# Reworking a minibinder against an Asp23/Gls24 family protein

The target was an Asp23/Gls24 family envelope stress response protein from Lachnospiraceae, or possibly one domain of it. Its site was a largely hydrophobic surface of helices and adjoining loops, dotted with charged residues.

Target sequence: MDTIKIANEVVAVIAALAAMEVDGVKSMAGNITNEMIQKLSKKSLSKGVRVDVNEGRVSVVLMLNIDYNASIPKVSENVQNRVKNAIESMTDLCVLEVVVKVAGVSVA

Starting binder, 93 residues: SEEEEEARRRRIKRYLDKFIEIWEEDYEDYREEVEEAARGNPSFPLLLLIELIESQLRVLYDAMKLLAERLPDDEAREYEAILAEYREKLEAM

Here is the predicted structure of the unmutated complex.
């Protein structure tokens, strides 16, 4: 099969944008406390996203901050669906798994 | 179905337009940070930031190319000029 190699980073930015479209998702999460690292994290679109692409199959892990009033189970399900649909509609890849990890809950 | 295909095309164009918006902002930041570095004695964190932005510009360009290729020719043509501009800018970096 003459498959064009799609870089993990390309899939990661698509996944990040799809996750940010879901109501209740506040931001992508990063484990960042240093000011210099915070500037780098602020620019990174795909922070908190891990992607594995193997033979046209994709596994995604997302680390998210969620709004304090949002239902974590519902937001997580909506993120899983939105990310899978975005990747599969825009690429020929098959998404096997989208894992959502909640890193934090934003208080008002 | 035809409704599903139209929705797919609209989503692709929405993502393309968003990636263009981000690319333009990142390119402006890149120029500013490179100019700062050229003023002398750039710190290691500044050099890392420049490298991150450059890497992200290249990933965004690759994503935009992939997405444009999945549009019908007439819709993909709307993005040809901007993508050629981005390619030239990336090559000049």
């Amino acid at each position: 099969m003459d498959t064009i190699k799609i870089a993990n980073e390309v899939v990661a930015v698509i996944a990040a944008l799809a996750a940010m479209e879901v109501d209740g998702v506040k931001s992508m999460a990063g484990n960042i406390t240093n000011e210099m690292i915070q500037k780098l994290s602020k620019k990174s679109l795909s922070k908190g996203v891990r992607v594995d692409v193997n033979e046209g199959r994709v596994s995604v892990v997302l680390m998210l901050n969620i709004d304090y009033n949002a239902s974590i189970p519902k937001v997580s399900e909506n993120v899983q669906n939105r990310v899978k649909n975005a990747i599969e509609s825009m690429t020929d890849l098959c998404v096997l798994e989208v894992v959502v990890k909640v890193a934090g809950v934003s208080v008002a | 179905s035809e409704e599903e295909e139209e929705a797919r095309r609209r989503r692709i164009k929405r993502y393309l337009d968003k990636f263009i918006e981000i690319w333009e902002e990142d390119y402006e930041d890149y120029r500013e940070e490179v100019e700062e570095a050229a003023r002398g004695n750039p710190s290691f964190p500044l050099l890392l930031l420049i490298e991150l932005i450059e890497s992200q510009l290249r990933v965004l360009y690759d994503a935009m190319k992939l997405l444009a290729e999945r549009l019908p020719d007439d819709e993909a043509r709307e993005y040809e000029a901007i993508l050629a501009e981005y390619r030239e800018k990336l090559e000049a970096m």

Everything said here about structures and binding comes from computational prediction rather than measurement.

The binder initially met the target with two helices. On the first, Tyr15 and Phe19 lay against the target's Ile14 and Leu17, while Arg11 and Arg14 paired with the target's Glu21. On the second, Gln56 hydrogen-bonded to the target backbone at Lys43 and Leu45, and Leu67 and Arg70 rested on the target's Met90.

## Threonine in place of Leu67

For threonine in place of the binder's Leu67, predicted binding was lower than for the starting sequence, which remained the working design. Both side chains touched the target's Met90, but threonine is shorter, more polar and less at home in a helix, any of which may have mattered.

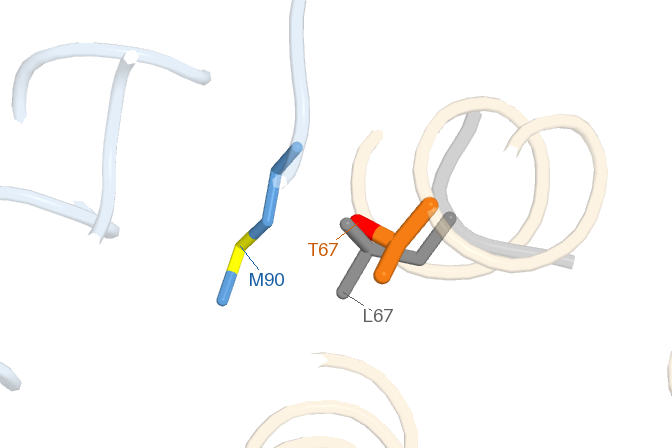
Threonine (orange) in place of Leu67 (gray), beside the target's Met90 (blue). Here and below, any dashes link polar atoms that lie close in one sampled model; only those that persist from model to model count as bonds in the text.

## Valine in place of Ile22, methionine in place of Leu67

When valine replaced the binder's Ile22 and methionine its Leu67, the computed verdict for binding was impairment. Val22 still met the target's Leu45, and Met67 the target's Met90. Contacts shifted elsewhere, but nothing clearly explained the loss or singled out either swap.

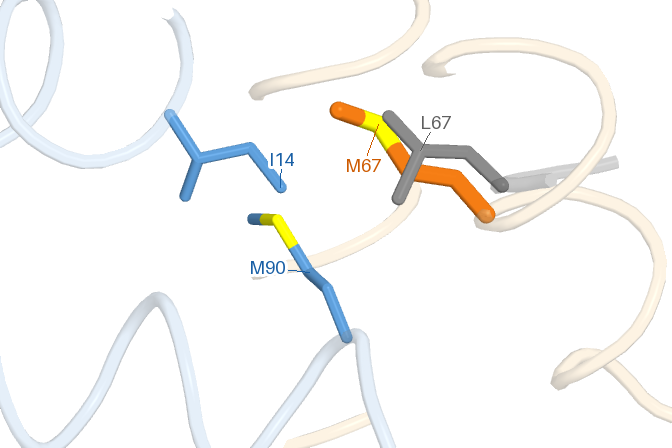
Methionine in place of Leu67, with the target's Ile14 and Met90.

## Tryptophan in place of Pro45, methionine in place of Leu67

Bearing tryptophan in place of Pro45 and methionine in place of Leu67, the binder was predicted to bind about as strongly as before. On the second helix, proline had touched only the target's Met36, whereas tryptophan also reached its Ile37 and Leu40. Met67 met the target's Ile14 as well as Met90. The wider reach brought no net gain, and neither swap was kept.

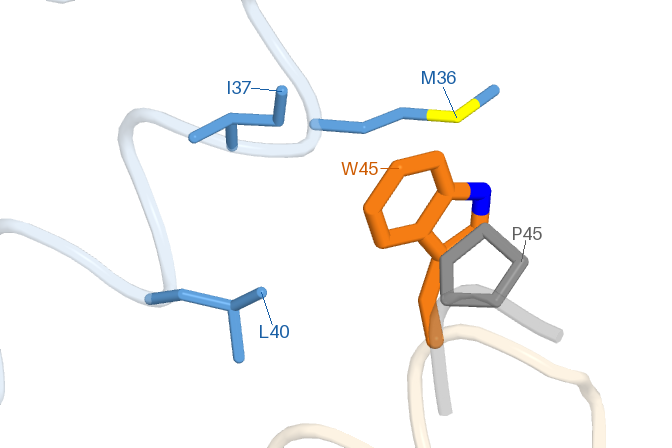
Tryptophan in place of Pro45, with the target's Met36, Ile37 and Leu40.

## Phenylalanine in place of Tyr15

With phenylalanine in place of the binder's Tyr15, modelled affinity increased, and this mutant became the working design. The ring still lay against the target's Ile14, Leu17, Ala18, Glu21 and Met90, but the hydrogen bonds to Glu21 and the Ala18 backbone were gone. In so greasy a spot, those bonds may not have repaid the cost of stripping water from the hydroxyl.

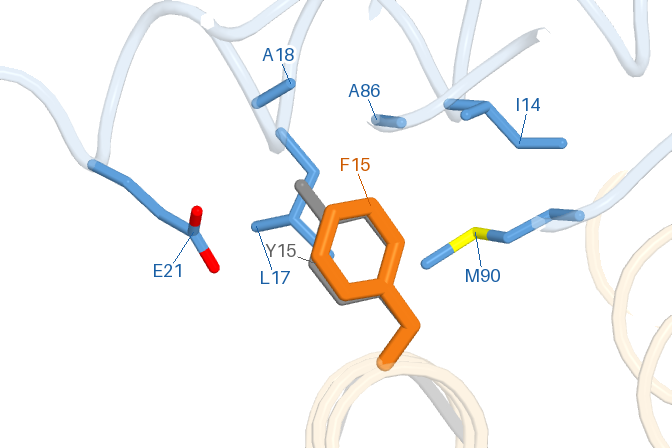
Phenylalanine in place of Tyr15, among the target's Ile14, Leu17, Ala18, Glu21, Ala86 and Met90.

## Arginines in place of Lys18 and Phe19

As far as predicted binding went, arginines in place of the binder's Lys18 and Phe19 were severely detrimental. Lys18 had touched the target's Leu17, and Phe19 had covered the target's Val13, Ile14 and Leu17. The mutant could not be placed reliably, so there were no new contacts to read, though a charge facing that hydrophobic patch seemed the likely trouble.

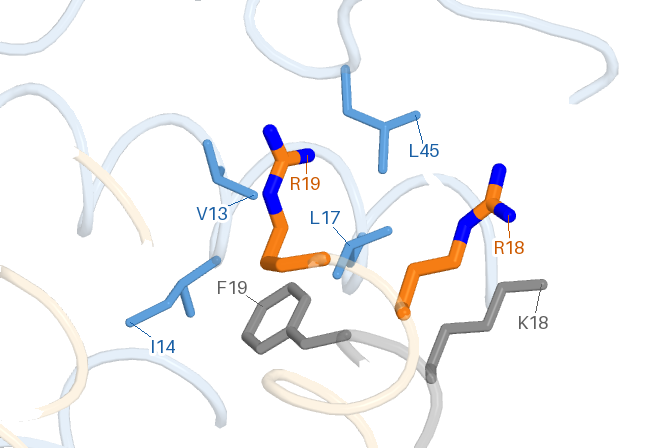
Arginines in place of Lys18 and Phe19, with the target's Val13, Ile14, Leu17 and Leu45.

## Methionine in place of Phe15

Methionine in place of the binder's Phe15 appeared to leave computed affinity far lower. It retained the target's Ile14, Leu17 and Met90 but no longer reached Ala18 or Glu21. Hydrophobicity alone was apparently not enough, and a broad, rigid ring probably filled the space better than a flexible chain.

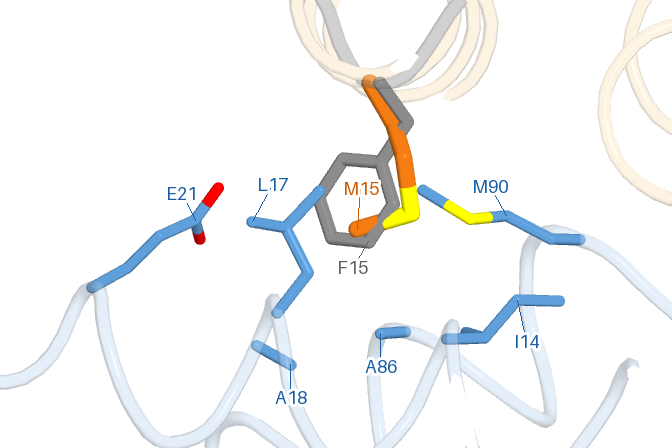
Methionine in place of Phe15, among the target's Ile14, Leu17, Ala18, Glu21, Ala86 and Met90.

## Asparagines in place of Arg11 and Asp62

For asparagines in place of the binder's Arg11 and Asp62, expected binding was lower. Position 11 stayed against the target's Met90, while position 62, which had grazed the target's Val10, now grazed its Ile6 too. These small differences did not explain the drop, although asparagine's poor fit to helices may have contributed.

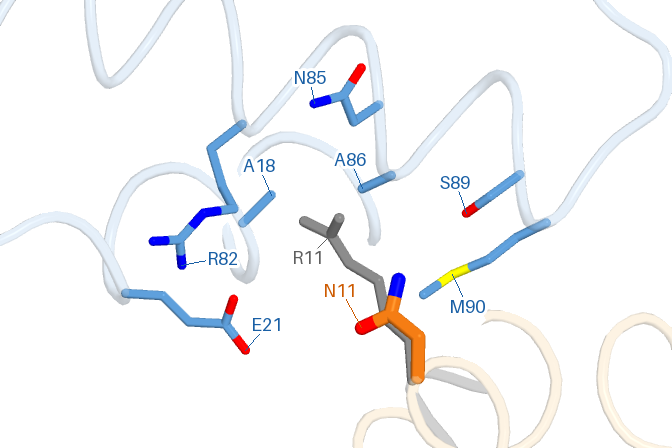
Asparagine in place of Arg11, with target residues including Glu21, Arg82, Ala86 and Met90.

## Leucine in place of Arg11, arginine in place of Lys18

Once leucine replaced the binder's Arg11 and arginine its Lys18, the predicted verdict for binding was improvement, and both joined the working design. They kept their respective target partners, Met90 and Leu17. The binder's Phe15 gained the target's Ala86, although its Arg14 now sat near the target's like-charged Arg82. Leucine favors helices and is a natural neighbor for methionine, but neither swap was tested alone.

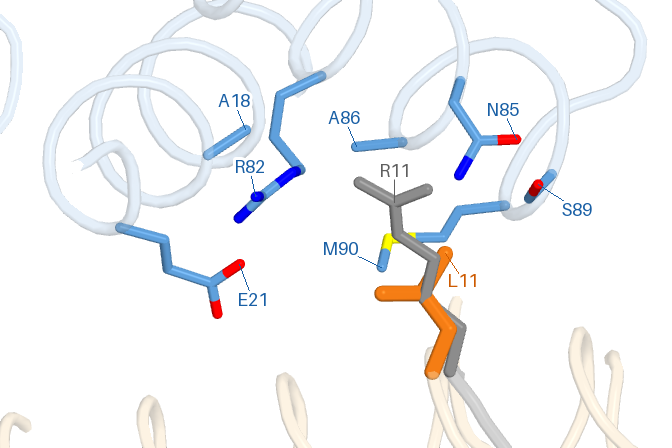
Leucine in place of Arg11, with target residues including Glu21, Arg82, Ala86 and Met90.

## Histidine in place of Gln56, leucine in place of Lys65

Carrying histidine in place of Gln56 and leucine in place of Lys65, the binder had roughly unchanged predicted affinity, and the pair was dropped. Histidine merely brushed the target's Lys43 to Leu45 loop, giving up glutamine's backbone hydrogen bonds, and position 65 made no lasting contact either way. The binder's Phe19 gained the target's Leu45, which may have compensated.

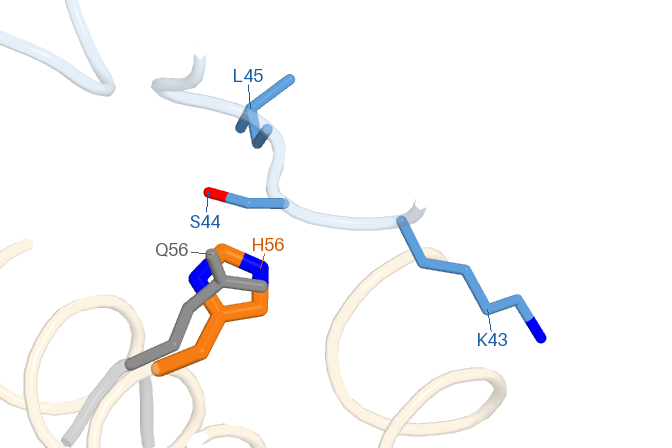
Histidine in place of Gln56, beside the target's Lys43, Ser44 and Leu45.

## Serine in place of Phe19, phenylalanine in place of Leu52

With serine in place of the binder's Phe19 and phenylalanine in place of Leu52, modelled affinity fell far below that of the working design. Phe52 kept leucine's target partners, Leu40, Lys43 and Ser44, while Ser19 lost the target's Val13 and Ile14 and scarcely reached its Leu17. Uncovering that hydrophobic patch was the likelier cause.

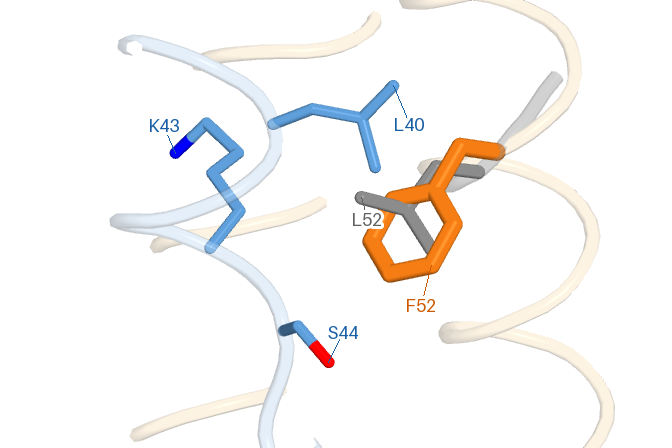
Phenylalanine in place of Leu52, with the target's Leu40, Lys43 and Ser44.

## Tyrosine in place of Leu48

As far as computed binding went, tyrosine in place of the binder's Leu48 was about neutral, and it was not kept. Leucine had leaned on the target's Leu40, whereas tyrosine found no stable partner, suggesting that this contact contributed little.

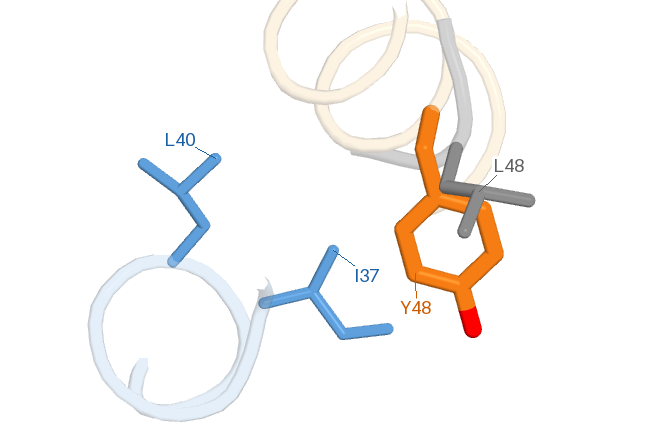
Tyrosine in place of Leu48, with the target's Ile37 and Leu40.

## Tryptophan in place of Phe19, glutamine in place of Arg70

Tryptophan in place of the binder's Phe19, with glutamine in place of Arg70, seemed to leave predicted affinity much lower. Tryptophan still covered the target's Val13, Ile14 and Leu17. Glutamine held on to the target's Met90 but lost its Thr91 and the salt bridge to its Asp92. An oversized ring, the missing charge pair or both could have been responsible.

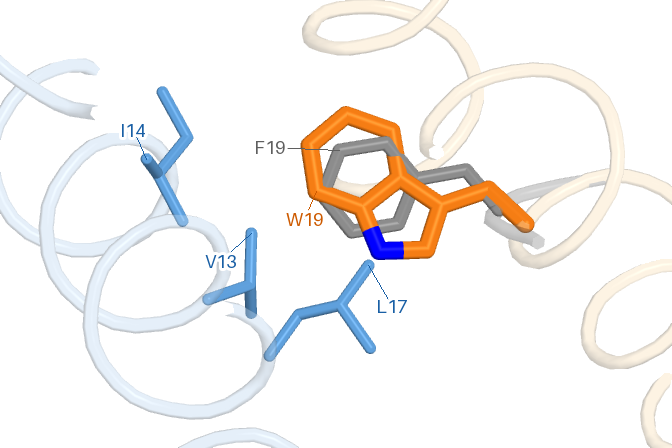
Tryptophan in place of Phe19, with the target's Val13, Ile14 and Leu17.

## Valine in place of Arg8, glutamate in place of Lys65

For valine in place of the binder's Arg8 and glutamate in place of Lys65, expected binding was far lower. Arg8 had lain against the target's Ser89 and hydrogen-bonded to its backbone, while Lys65 had no regular partner. Valine's side chain cannot make that bond, but no trustworthy complex emerged, so the cause stayed uncertain.

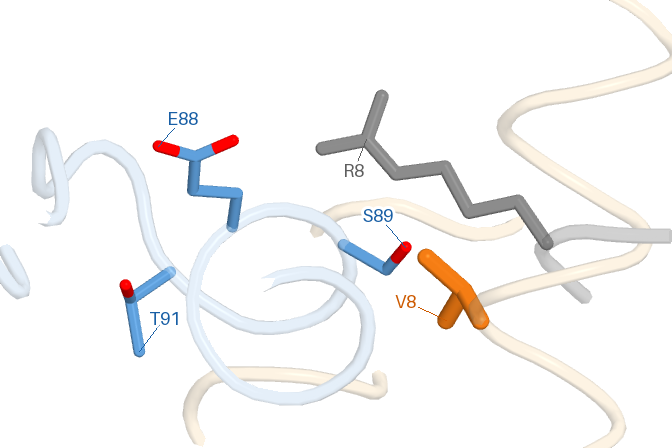
Valine in place of Arg8, overlaid on the earlier design's pose, with the target's Glu88, Ser89 and Thr91.

## Tyrosine in place of Arg8, proline in place of Ile22

When tyrosine replaced the binder's Arg8 and proline its Ile22, the computed verdict for binding was severe impairment. The original residues had touched the target's Ser89 and Leu45, respectively, and the mutant's placement was too uncertain to interpret. Proline may have disrupted the first helix, though losing arginine could also have counted.

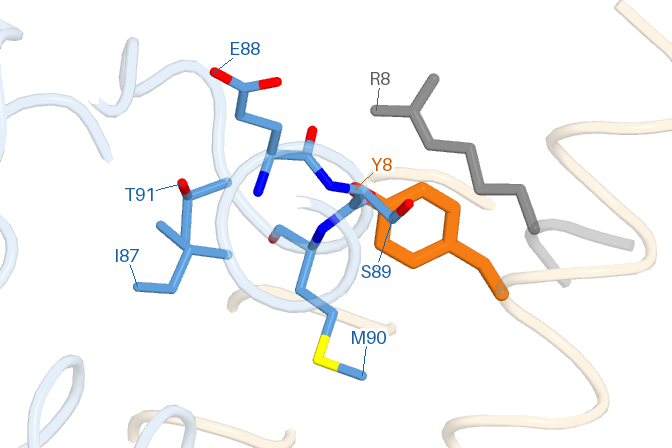
Tyrosine in place of Arg8, overlaid on the earlier design's pose, with the target's Ile87 through Thr91.

## Phenylalanine in place of Arg14, tyrosine in place of Arg18

Bearing phenylalanine in place of Arg14 and tyrosine in place of Arg18, the binder was predicted to bind far less strongly. Tyr18 kept the target's Leu17, but Phe14 set an uncharged ring against the target's Glu21, where there had been a salt bridge. The binder's Phe15 and Phe19 also lost contacts, so the damage may have spread into the hydrophobic center.

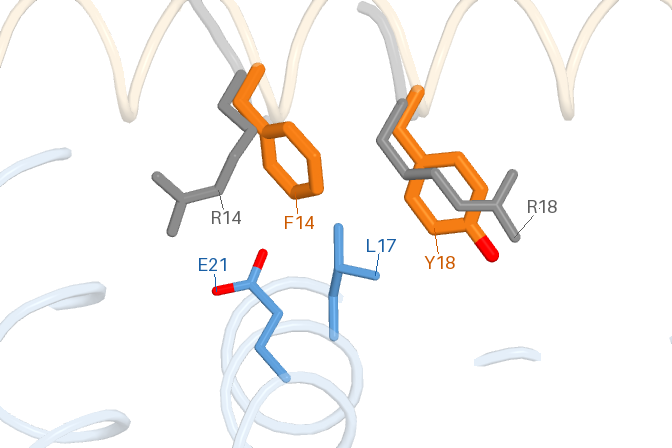
Phenylalanine in place of Arg14 and tyrosine in place of Arg18, with the target's Leu17 and Glu21.

## Glutamate in place of Pro45, asparagine in place of Leu49

With glutamate in place of the binder's Pro45 and asparagine in place of Leu49, modelled affinity rose, and both entered the working design. Position 45 moved from the target's Met36 to its Leu40. Leu49 had contacted the target's Lys39, Leu40 and Lys43, whereas asparagine only skimmed Leu40 and Ser41. The thinner contacts did not explain the gain, and neither swap was tested alone.

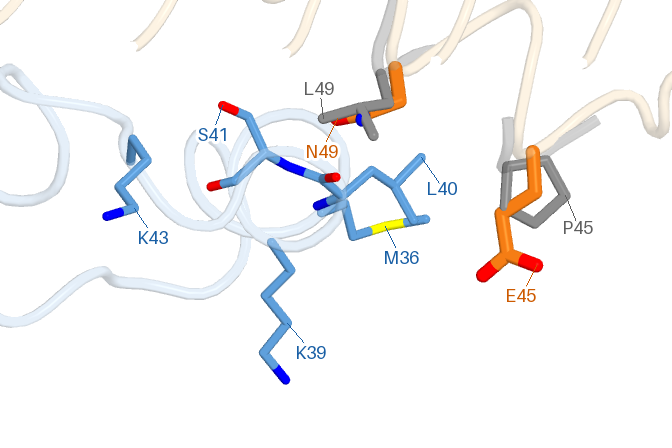
Glutamate in place of Pro45 and asparagine in place of Leu49, with the target's Met36, Lys39, Leu40, Ser41 and Lys43.

## Aspartate in place of Glu24, alanine in place of Leu52

As for predicted binding, aspartate in place of the binder's Glu24 with alanine in place of Leu52 was roughly neutral, and neither was kept. Position 24 had no consistent target partner before or after. Leu52 had rested on the target's Ile37, while alanine only grazed the target's Ser41, suggesting that bulk here was dispensable.

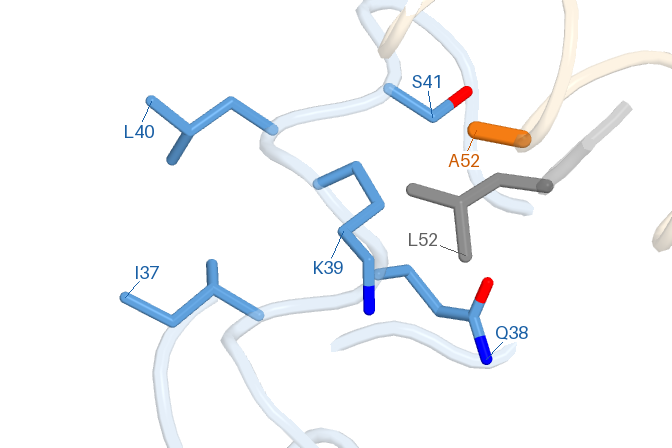
Alanine in place of Leu52, with the target's Ile37 through Ser41.

## The final design and what the target wanted

The best design carried Leu11, Phe15, Arg18, Glu45 and Asn49, and was predicted to bind far better than the starting binder.

Final sequence: SEEEEEARRRLIKRFLDRFIEIWEEDYEDYREEVEEAARGNPSFELLLNIELIESQLRVLYDAMKLLAERLPDDEAREYEAILAEYREKLEAM

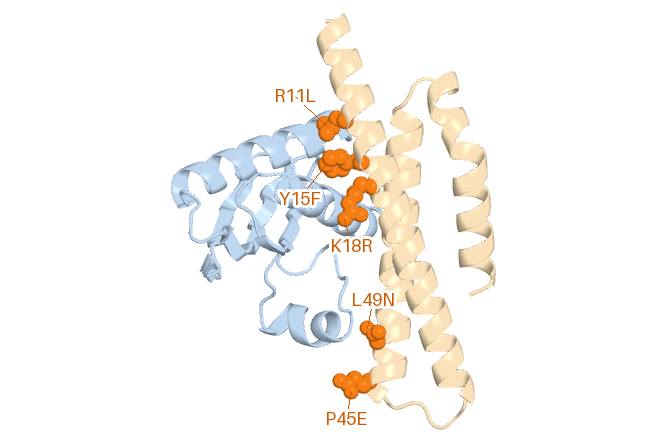
The final complex, with the target pale blue, the binder pale orange and side chains that differ from the start as orange spheres.

The predictions favored phenylalanines at binder positions 15 and 19, together covering the target's Val13, Ile14, Leu17, Ala18 and Met90. Around them, the favored binder set Leu11 and Leu67 against the target's Met90, Arg18 against its Leu17 and Ile22 against its Leu45. It also retained arginines at 8, 14 and 70, facing the target's Ser89, Glu21 and Met90, although these were only ever changed alongside other swaps. Binder positions 45 to 56 were more forgiving, with the polar pair at 45 and 49 preferred and extra bulk unrewarded.

The predictions argued against tyrosine or methionine at binder position 15 and threonine at 67. Less directly, through paired swaps, they disfavored a charged, small or oversized residue at 19, proline within the first helix, and losing the salt bridge to the target's Glu21.